Client: How does a nanobody grip a surface that mixes charged side chains, aromatic rings and exposed backbone, when every polar group it covers must give up water? My target is a bacterial acylphosphatase.

Target sequence: MKRFRAVVRGRVQGVGFRYYTQEKAMSLGLVGYVRNRPDRTVEVIAEGPADTMEEFLRWLHQGPSSASVTRVHVYWQTPQYEFDTFEVRF

Starting nanobody: EVKLVESGGGLVQPGGSLRLSCAASGFIFSLTLFGWYRQTPGKQRDLVADINSKSGTNYGDSVKGRFTISRDNTKNTVYLQMNSLKPEDTAVYYCAASEYLLVGKDYWGQGTQVTVSS

Backbone model:
């Protein structure tokens, strides 16, 4: 089990990023949340198996076609096992 | 057009309570994600609480156990009940909403001032 916090930069708010992130995470069986931050970035917290977490991280670097991701800052963390689904939060 | 109007702010003594209201119009209210943020001068907005379309809630650590977010779909209104208020809760409180299906941008109200002072 792995956990990361990712901060996604670019044109990533107001373009459906949170919706497609939730859809992608759930299709991979991952748990956590995605939210918009006031600094116009998107924060993603995810927990899951290492191989699906790497796939999800690769997806985050690309994002949905409606977005323009310029950078993803990834902070790997110790799994906390605190989620039972993948949510959109504020 | 979409609109969020906050009310219920004011001056209150430490240990007191306030209830903030956010009247929402122009949204499909029952399907909209709502939240409360607060901001002190010189700082970024901090998440206070959010509530999803199924009434699931999430709270910032500093307000857990003291604040309660709720929604009333019949009145198109979101509430923030603030109990056991402390001077550090002093801030401008903003209501926020995400457009239906989360494909649009977030919308913000104008804010309401809460001051906790003896």
């Amino acid at each position: 089990m792995k956990r990361f916090r990712a901060v996604v930069r670019g044109r990533v708010q107001g373009v459906g990023f949170r919706y497609y992130t939730q859809e992608k995470a759930m299709s991979l069986g991952l748990v956590g949340y995605v939210r918009n931050r006031p600094d116009r970035t998107v924060e993603v917290i995810a927990e899951g198996p290492a191989d699906t977490m790497e796939e999800f991280l690769r997806w985050l670097h690309q994002g949905p076609s409606s977005a323009s991701v310029t950078r993803v800052h990834v902070y790997w963390q110790t799994p906390q096992y605190e989620f039972d689904t993948f949510e959109v939060r504020f | 057009e979409v609109k969020l109007v906050e009310s219920g702010g004011g001056l209150v003594q430490p240990g007191g309570s306030l209830r903030l209201s956010c009247a929402a119009s122009g949204f499909i209210f029952s399907l909209t994600l709502f939240g409360w943020y607060r901001q002190t001068p010189g700082k970024q907005r901090d998440l206070v609480a959010d509530i999803n379309s199924k009434s699931g809630t999430n709270y910032g650590d500093s307000v857990k156990g003291r604040f309660t977010i709720s929604r009333d779909n019949t009145k198109n209104t979101v509430y923030l009940q603030m109990n056991s208020l402390k001077p550090e809760d002093t801030a401008v409180y903003y209501c926020a909403a995400s457009e239906y299906l989360l494909v649009g941008k977030d919308y913000w109200g104008q804010g309401t001032q809460v001051t906790v002072s003896s």

Consultant: It has to match both shape and chemistry. All the structures and outcomes here are computed, and none comes from a measurement. Numbering runs sequentially along each chain, without an antibody scheme.

Client: Take Leu33Phe first. The binder's Leu33, in CDR1, rests against target Val88 and Phe90. I'd welcome your opinion on whether this pushes predicted affinity up or down.

Consultant: Down, so Leu33 stays. The variant has no reliably modelled pose, leaving its contacts unknown. A rigid aromatic ring may be too bulky for the space leucine fills.

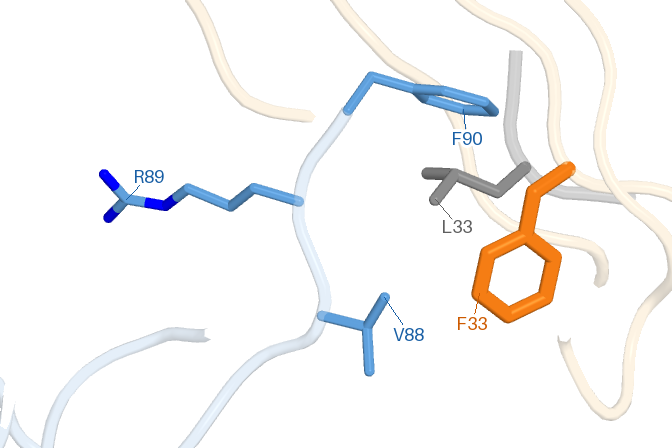
Leu33Phe beside target Val88, Arg89 and Phe90, with the old side chain gray, the new one orange and target residues blue. Throughout, dashed lines are the polar contacts of just the one model drawn; the description keeps to bonds found in a majority of the models.

Client: Should I expect Leu33Ile, at that same contact with target Val88 and Phe90, to leave binding intact or change it?

Consultant: Expect a change for the worse, so we keep leucine. Again the binder cannot be placed with confidence. Isoleucine matches leucine in size but branches nearer the backbone, which suggests that shape matters here as well as bulk.

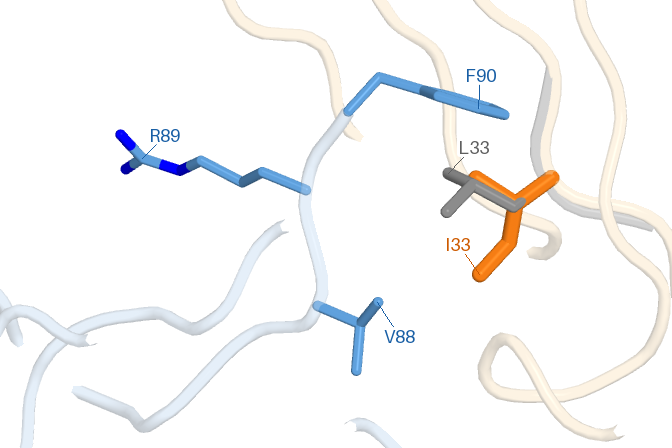
Leu33Ile, overlaid on the earlier design's pose, beside target Val88, Arg89 and Phe90.

Client: The binder's Gly56, in CDR2, has no consistent contact with the target. Say whether Gly56Arg hurts or helps predicted binding.

Consultant: It helps, and this becomes the best design so far. Arg56 forms salt bridges with target Asp84 and Glu87. Elsewhere, binder Asp106 gains contact with target Phe90, while binder Asp50 loses its packing against target Arg89. The likely benefit is a long, positive side chain reaching an acidic patch that glycine leaves unused.

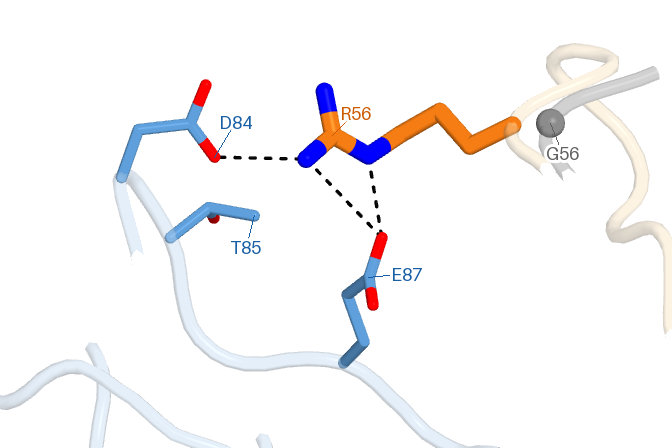
Gly56Arg with target Asp84, Thr85 and Glu87.

Client: In the binder's CDR3, Val103 only grazes target Gly14 and Gly16. Does Val103Gly push modelled affinity up or down?

Consultant: Up, and it is carried forward with Arg56. Gly103 itself just brushes target Gly14, Val15 and Gly16, but its neighbours change partners. Binder Tyr100 now lies against target Tyr19, and the backbone of binder Gly104 hydrogen-bonds to target Arg18. Binder Leu102 gives up a backbone hydrogen bond with target Gly16 and packing against Arg18 and Tyr19. Glycine's flexibility probably lets the loop settle differently.

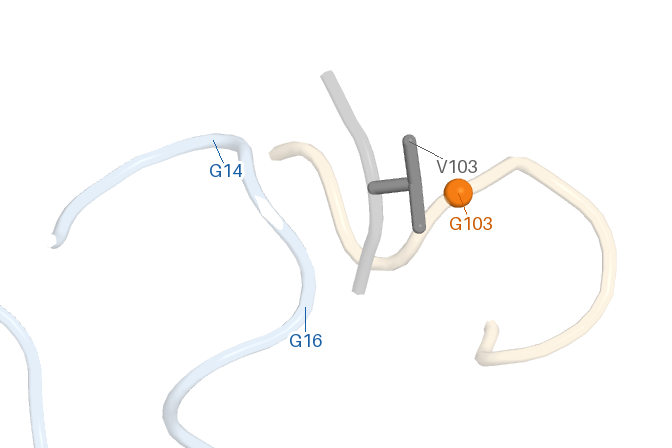
Val103Gly with target Gly14 and Gly16.

Client: The binder's Ala97, in CDR3, makes glancing contact with target Phe90. Should I expect Ala97Phe to leave binding intact or change it?

Consultant: The prediction is a large change for the worse, so alanine stays. Phe97 still hardly meets target Phe90, and binder Leu47 loses its packing against that ring. The added bulk may distort the surface that receives it.

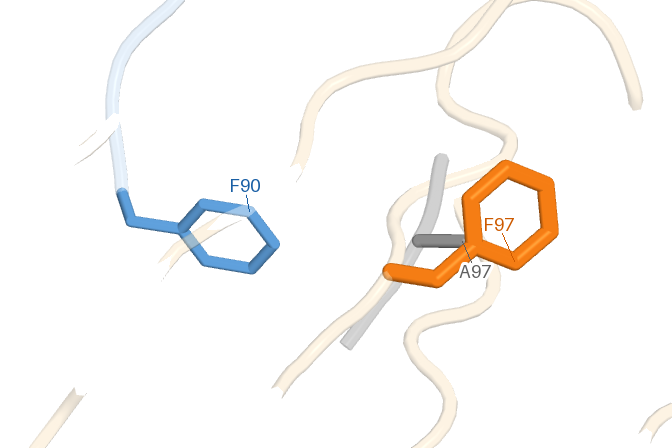
Ala97Phe with target Phe90.

Client: The binder's Arg56 pairs with target Asp84 and Glu87. Say whether Arg56Gly hurts or helps in the model, now that Gly103 is present.

Consultant: It hurts, and Arg56 is retained. Glycine makes no lasting contact in place of the salt bridges, supporting the idea that they contribute with either version of CDR3.

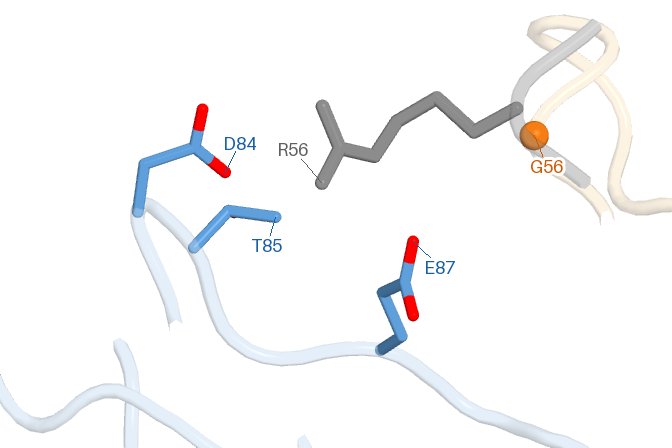
Arg56Gly with target Asp84, Thr85 and Glu87.

Client: The binder's Gly104, in CDR3, hydrogen-bonds through its backbone to target Arg18. In your opinion, does Gly104Asp push predicted affinity up or down?

Consultant: Up, so Asp104 joins Arg56 and Gly103 in the best design so far. It hydrogen-bonds to the backbone of target Gly14, Val15 and Gly16, nestles against both glycines, and forms a salt bridge with Arg18. Backbone NH groups beside an arginine make a classic site for an anion, which probably explains why a carboxylate suits this loop.

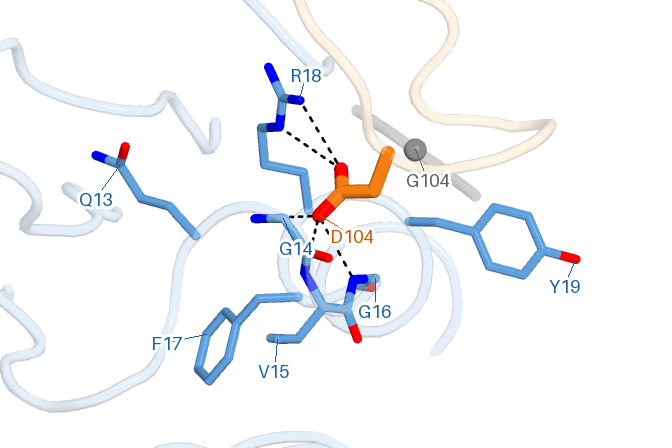
Gly104Asp with the target stretch from Gln13 to Tyr19.

Client: The binder's Glu99, also in CDR3, has no regular partner on the target. Should I expect Glu99Ser to preserve binding or change it?

Consultant: Expect it to worsen, so Glu99 stays. Ser99 skims target Tyr19, and hydrogen bonds appear from binder Asn52, Ser98 and Asp104 to target Glu87, Tyr19 and the Phe17 backbone, respectively. However, binder Tyr37 loses its hydrogen bond to target Arg35, while binder Tyr100 and Leu101 lose their respective packing against target Val88 and Tyr19. Glutamate may help indirectly, by supporting the loop's shape.

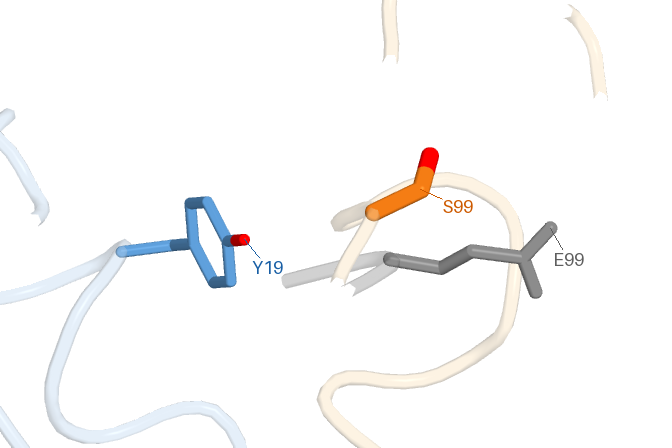
Glu99Ser with target Tyr19.

Client: The binder's Asp104 engages the target's Gly14 to Gly16 loop and Arg18. Say whether Asp104Ala hurts or helps computed binding.

Consultant: It hurts, and we keep aspartate. Ala104 touches target Tyr19 and makes a backbone hydrogen bond to Arg18, but the loop hydrogen bonds and salt bridge are gone. So are the binder's Tyr37, Tyr100 and Leu101 contacts lost in the previous round. Binder Ser98 gains a hydrogen bond to target Tyr19, apparently too little to replace the carboxylate.

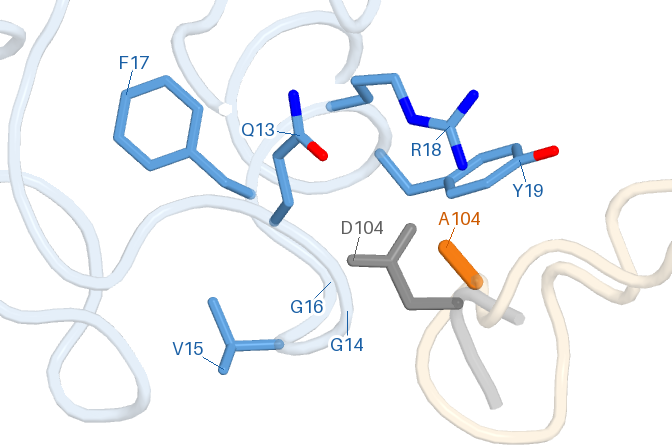
Asp104Ala with target residues Gln13 to Tyr19.

Client: The binder's Asn58, in CDR2, lies against target Arg89 and hydrogen-bonds to it. Would Asn58Phe send predicted affinity up or down?

Consultant: Far down, so Asn58 remains. The ring packs against target Glu87 and Arg89, binder Asp50 gains packing and a salt bridge with that arginine, and binder Asn52 hydrogen-bonds to that glutamate. Losing asparagine's hydrogen bond while covering charged groups may be costly, though the contacts alone don't explain so large a drop.

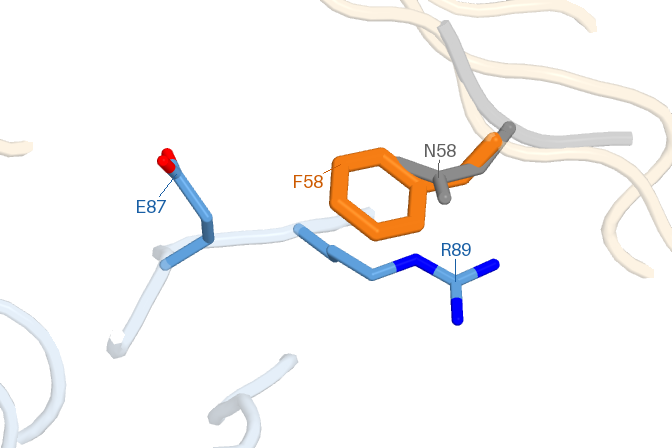
Asn58Phe with target Glu87 and Arg89.

Client: The binder's Ser98, in CDR3, hydrogen-bonds to target Arg18 and sits against Phe90. Should I expect Ser98Val to leave binding intact or alter it?

Consultant: Alter it for the worse, by prediction, so serine stays. Val98 contacts target Tyr19 and Phe90 but lacks the bond to Arg18. Binder Asp104 gains backbone-mediated hydrogen bonds with target Phe17 and Arg18, yet binder Tyr37 loses its bonds to target Arg35 and the Phe90 backbone, and binder Tyr100 leaves target Val88. A small hydroxyl side chain seems to fit better.

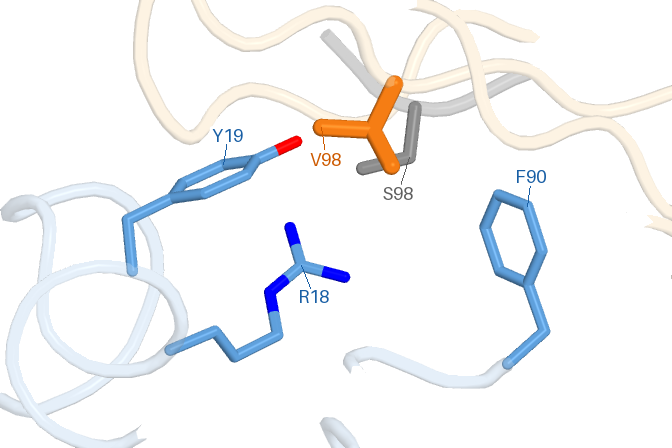
Ser98Val with target Arg18, Tyr19 and Phe90.

Client: Return to the binder's Ala97, at the fringe of target Phe90. Say whether Ala97Arg hurts or helps modelled binding.

Consultant: It hurts badly and is dropped. Arg97 still only grazes that ring, while binder Tyr100 gains contact with target Arg18. Those contacts don't account for the loss, but together with the phenylalanine result it suggests limited room.

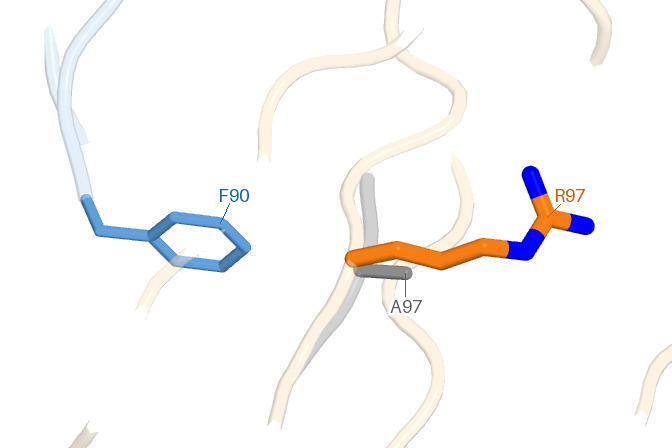
Ala97Arg with target Phe90.

Client: Arg56Ala replaces the binder's partner for target Asp84 and Glu87. I'd welcome your view on whether computed affinity goes up or down.

Consultant: Down, so arginine keeps its place. Ala56 scarcely reaches target Glu87 and forms no salt bridge. Since alanine and glycine both fall short, the advantage probably comes from arginine's charge and reach.

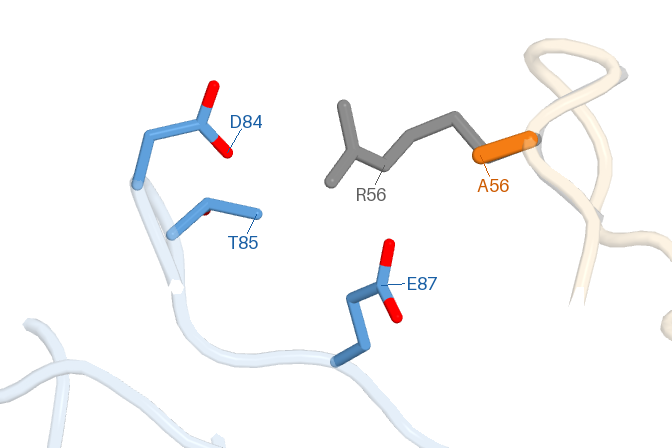
Arg56Ala with target Asp84, Thr85 and Glu87.

Client: The binder's Asp106, in CDR3, forms a salt bridge with target Arg18. Should I expect Asp106Val to leave binding as it is or change it?

Consultant: Expect it to become much worse, so Asp106 stays. There is no dependable pose from which to read contacts. Removing a negative partner for target Arg18 is a plausible cause.

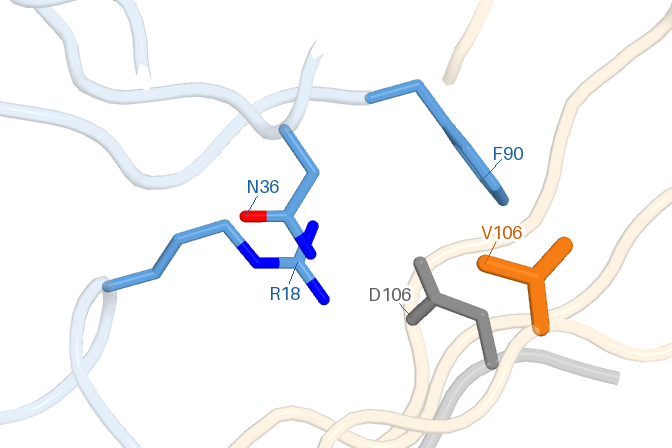
Asp106Val with target Arg18, Asn36 and Phe90.

Client: Asp104Asn puts an amide where the binder's carboxylate meets target Gly14, Val15, Gly16 and Arg18. Does that hurt or help predicted binding?

Consultant: It hurts greatly, and aspartate is retained. Asn104 rests against target Gly16 and Tyr19 without the loop hydrogen bonds or salt bridge. The binder's Tyr37, Tyr100 and Leu101 lose the same contacts as with alanine. Asparagine is close to aspartate in size, so this points to a need for negative charge.

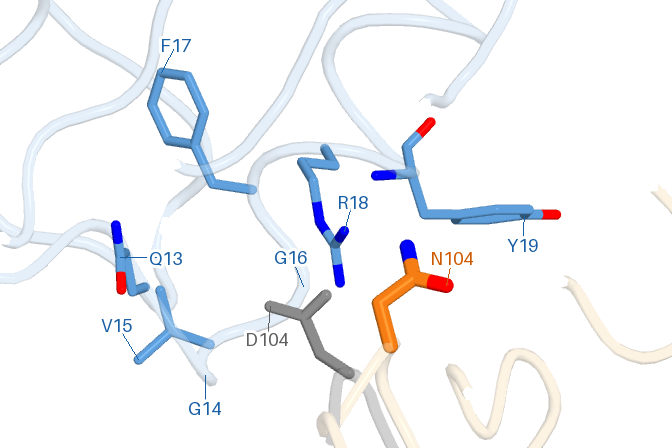
Asp104Asn with target residues Gln13 to Tyr19.

Client: The binder's Leu101, in CDR3, leans on target Tyr19. Does Leu101Ile move modelled affinity up or down?

Consultant: Neither direction, it seems, and the best design so far keeps leucine. Ile101 meets the same ring, suggesting that this hydrophobic contact tolerates either branching pattern.

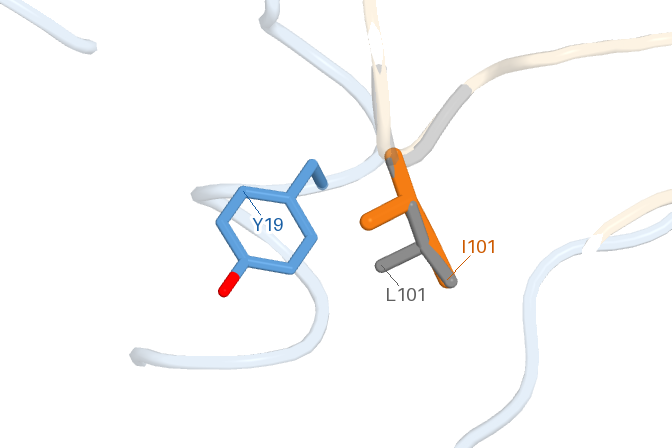
Leu101Ile with target Tyr19.

Client: The binder's Gly35, in CDR1, lightly touches target Phe90. Should I expect Gly35Arg to leave binding intact or change it?

Consultant: The predicted change is sharply for the worse, so glycine stays. No trustworthy pose emerges. My inference is that arginine crowds the space needed for the target's ring.

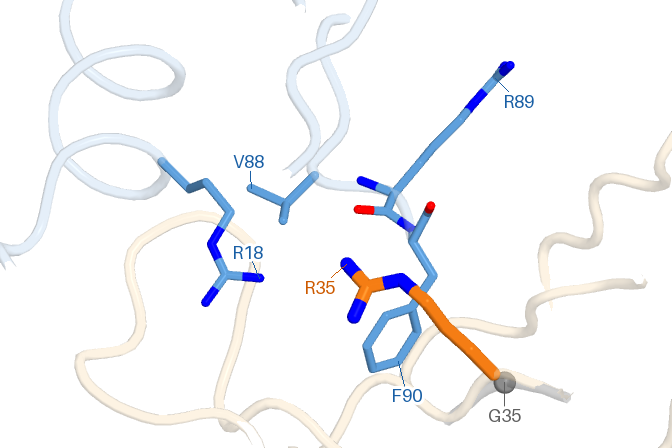
Gly35Arg, overlaid on the earlier design's pose, with target Arg18, Val88, Arg89 and Phe90.

Client: Asp106Glu lengthens a binder side chain that pairs with target Arg18. Say whether it hurts or helps computed binding.

Consultant: It hurts a great deal, and we keep Asp106. Glu106 preserves the salt bridge, hydrogen-bonds to target Asn36 and contacts Phe90, so the contacts offer no explanation. With valine also faring poorly, the position may need both the charge and the short reach of aspartate.

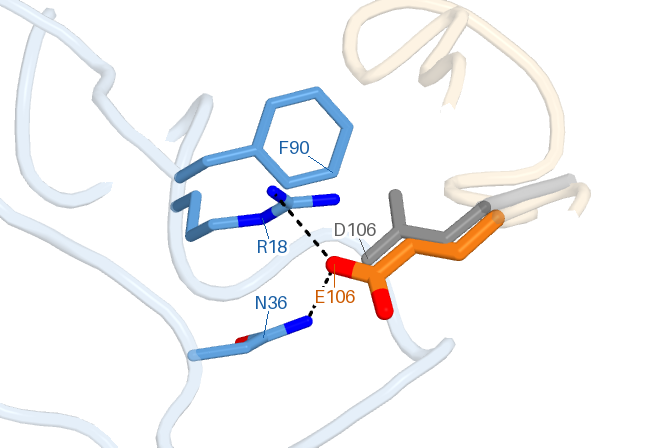
Asp106Glu with target Arg18, Asn36 and Phe90.

Client: The binder's Ala97 still just brushes target Phe90. With Asp104 now in the binder, does Ala97Phe push predicted affinity up or down?

Consultant: Down, though less steeply than in the earlier round, and alanine stays. Phe97 again makes only marginal contact with target Phe90, and this time binder Tyr37 loses its hydrogen bond to that residue's backbone. Bulk here again seems to disturb the surroundings.

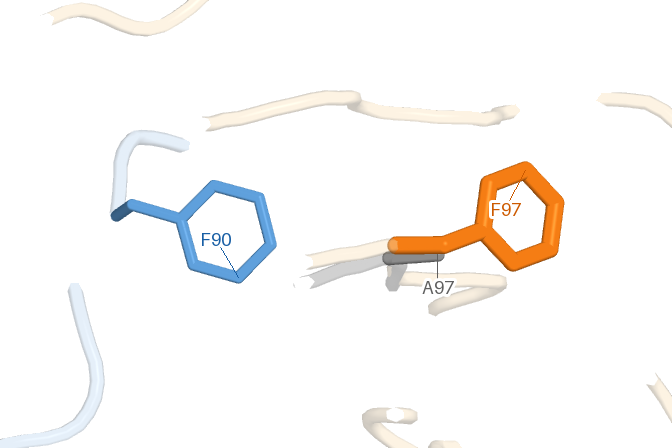
Ala97Phe beside target Phe90.

Client: Which design ranks best overall?

Consultant: The one carrying Gly56Arg/Val103Gly/Gly104Asp. It is predicted to bind far better than the starting nanobody, with moderate confidence in the modelled interface.

Its sequence: EVKLVESGGGLVQPGGSLRLSCAASGFIFSLTLFGWYRQTPGKQRDLVADINSKSRTNYGDSVKGRFTISRDNTKNTVYLQMNSLKPEDTAVYYCAASEYLLGDKDYWGQGTQVTVSS

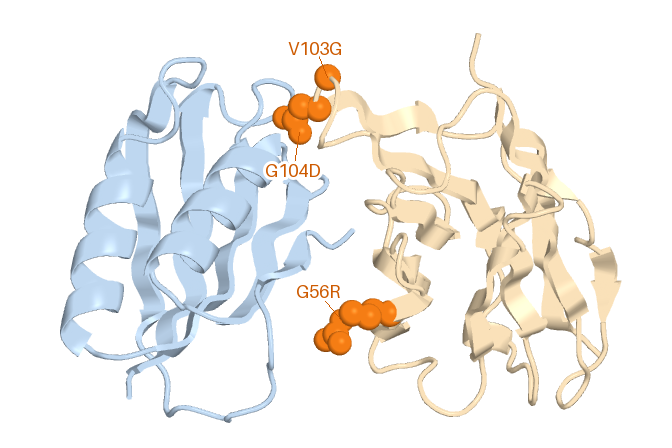
The whole final complex, with the target pale blue, the binder pale orange and the side chains that differ from the start as orange spheres.

Client: So what does this target want from a binder?

Consultant: The predictions favor a close-fitting seat for the target's terminal Phe90, built from binder Leu33, Tyr37, Leu47, Asp50, Ala96 and Ser98, with Tyr37 and Asp50 hydrogen-bonding to its backbone. Nearby, they favor leucine's shape at binder position 33 and small residues at 35 and 97.

Around that seat, they favor matched charges: binder Asp104 for the target's Gly14 to Gly16 backbone and Arg18, binder Asp106 for the same arginine, and binder Arg56 for target Asp84 and Glu87. The binder's small polar Asn58 and Ser98 supply hydrogen bonds to target Arg89 and Arg18, respectively. CDR3 does best with glycine at 103, Glu99 retained, and Tyr100 plus leucine or isoleucine at 101 against target Tyr19.

They argue against crowding the seat, neutralizing those charges, lengthening binder Asp106, or trading the small polar side chains for hydrophobic ones, even when the substitution appears to add contacts.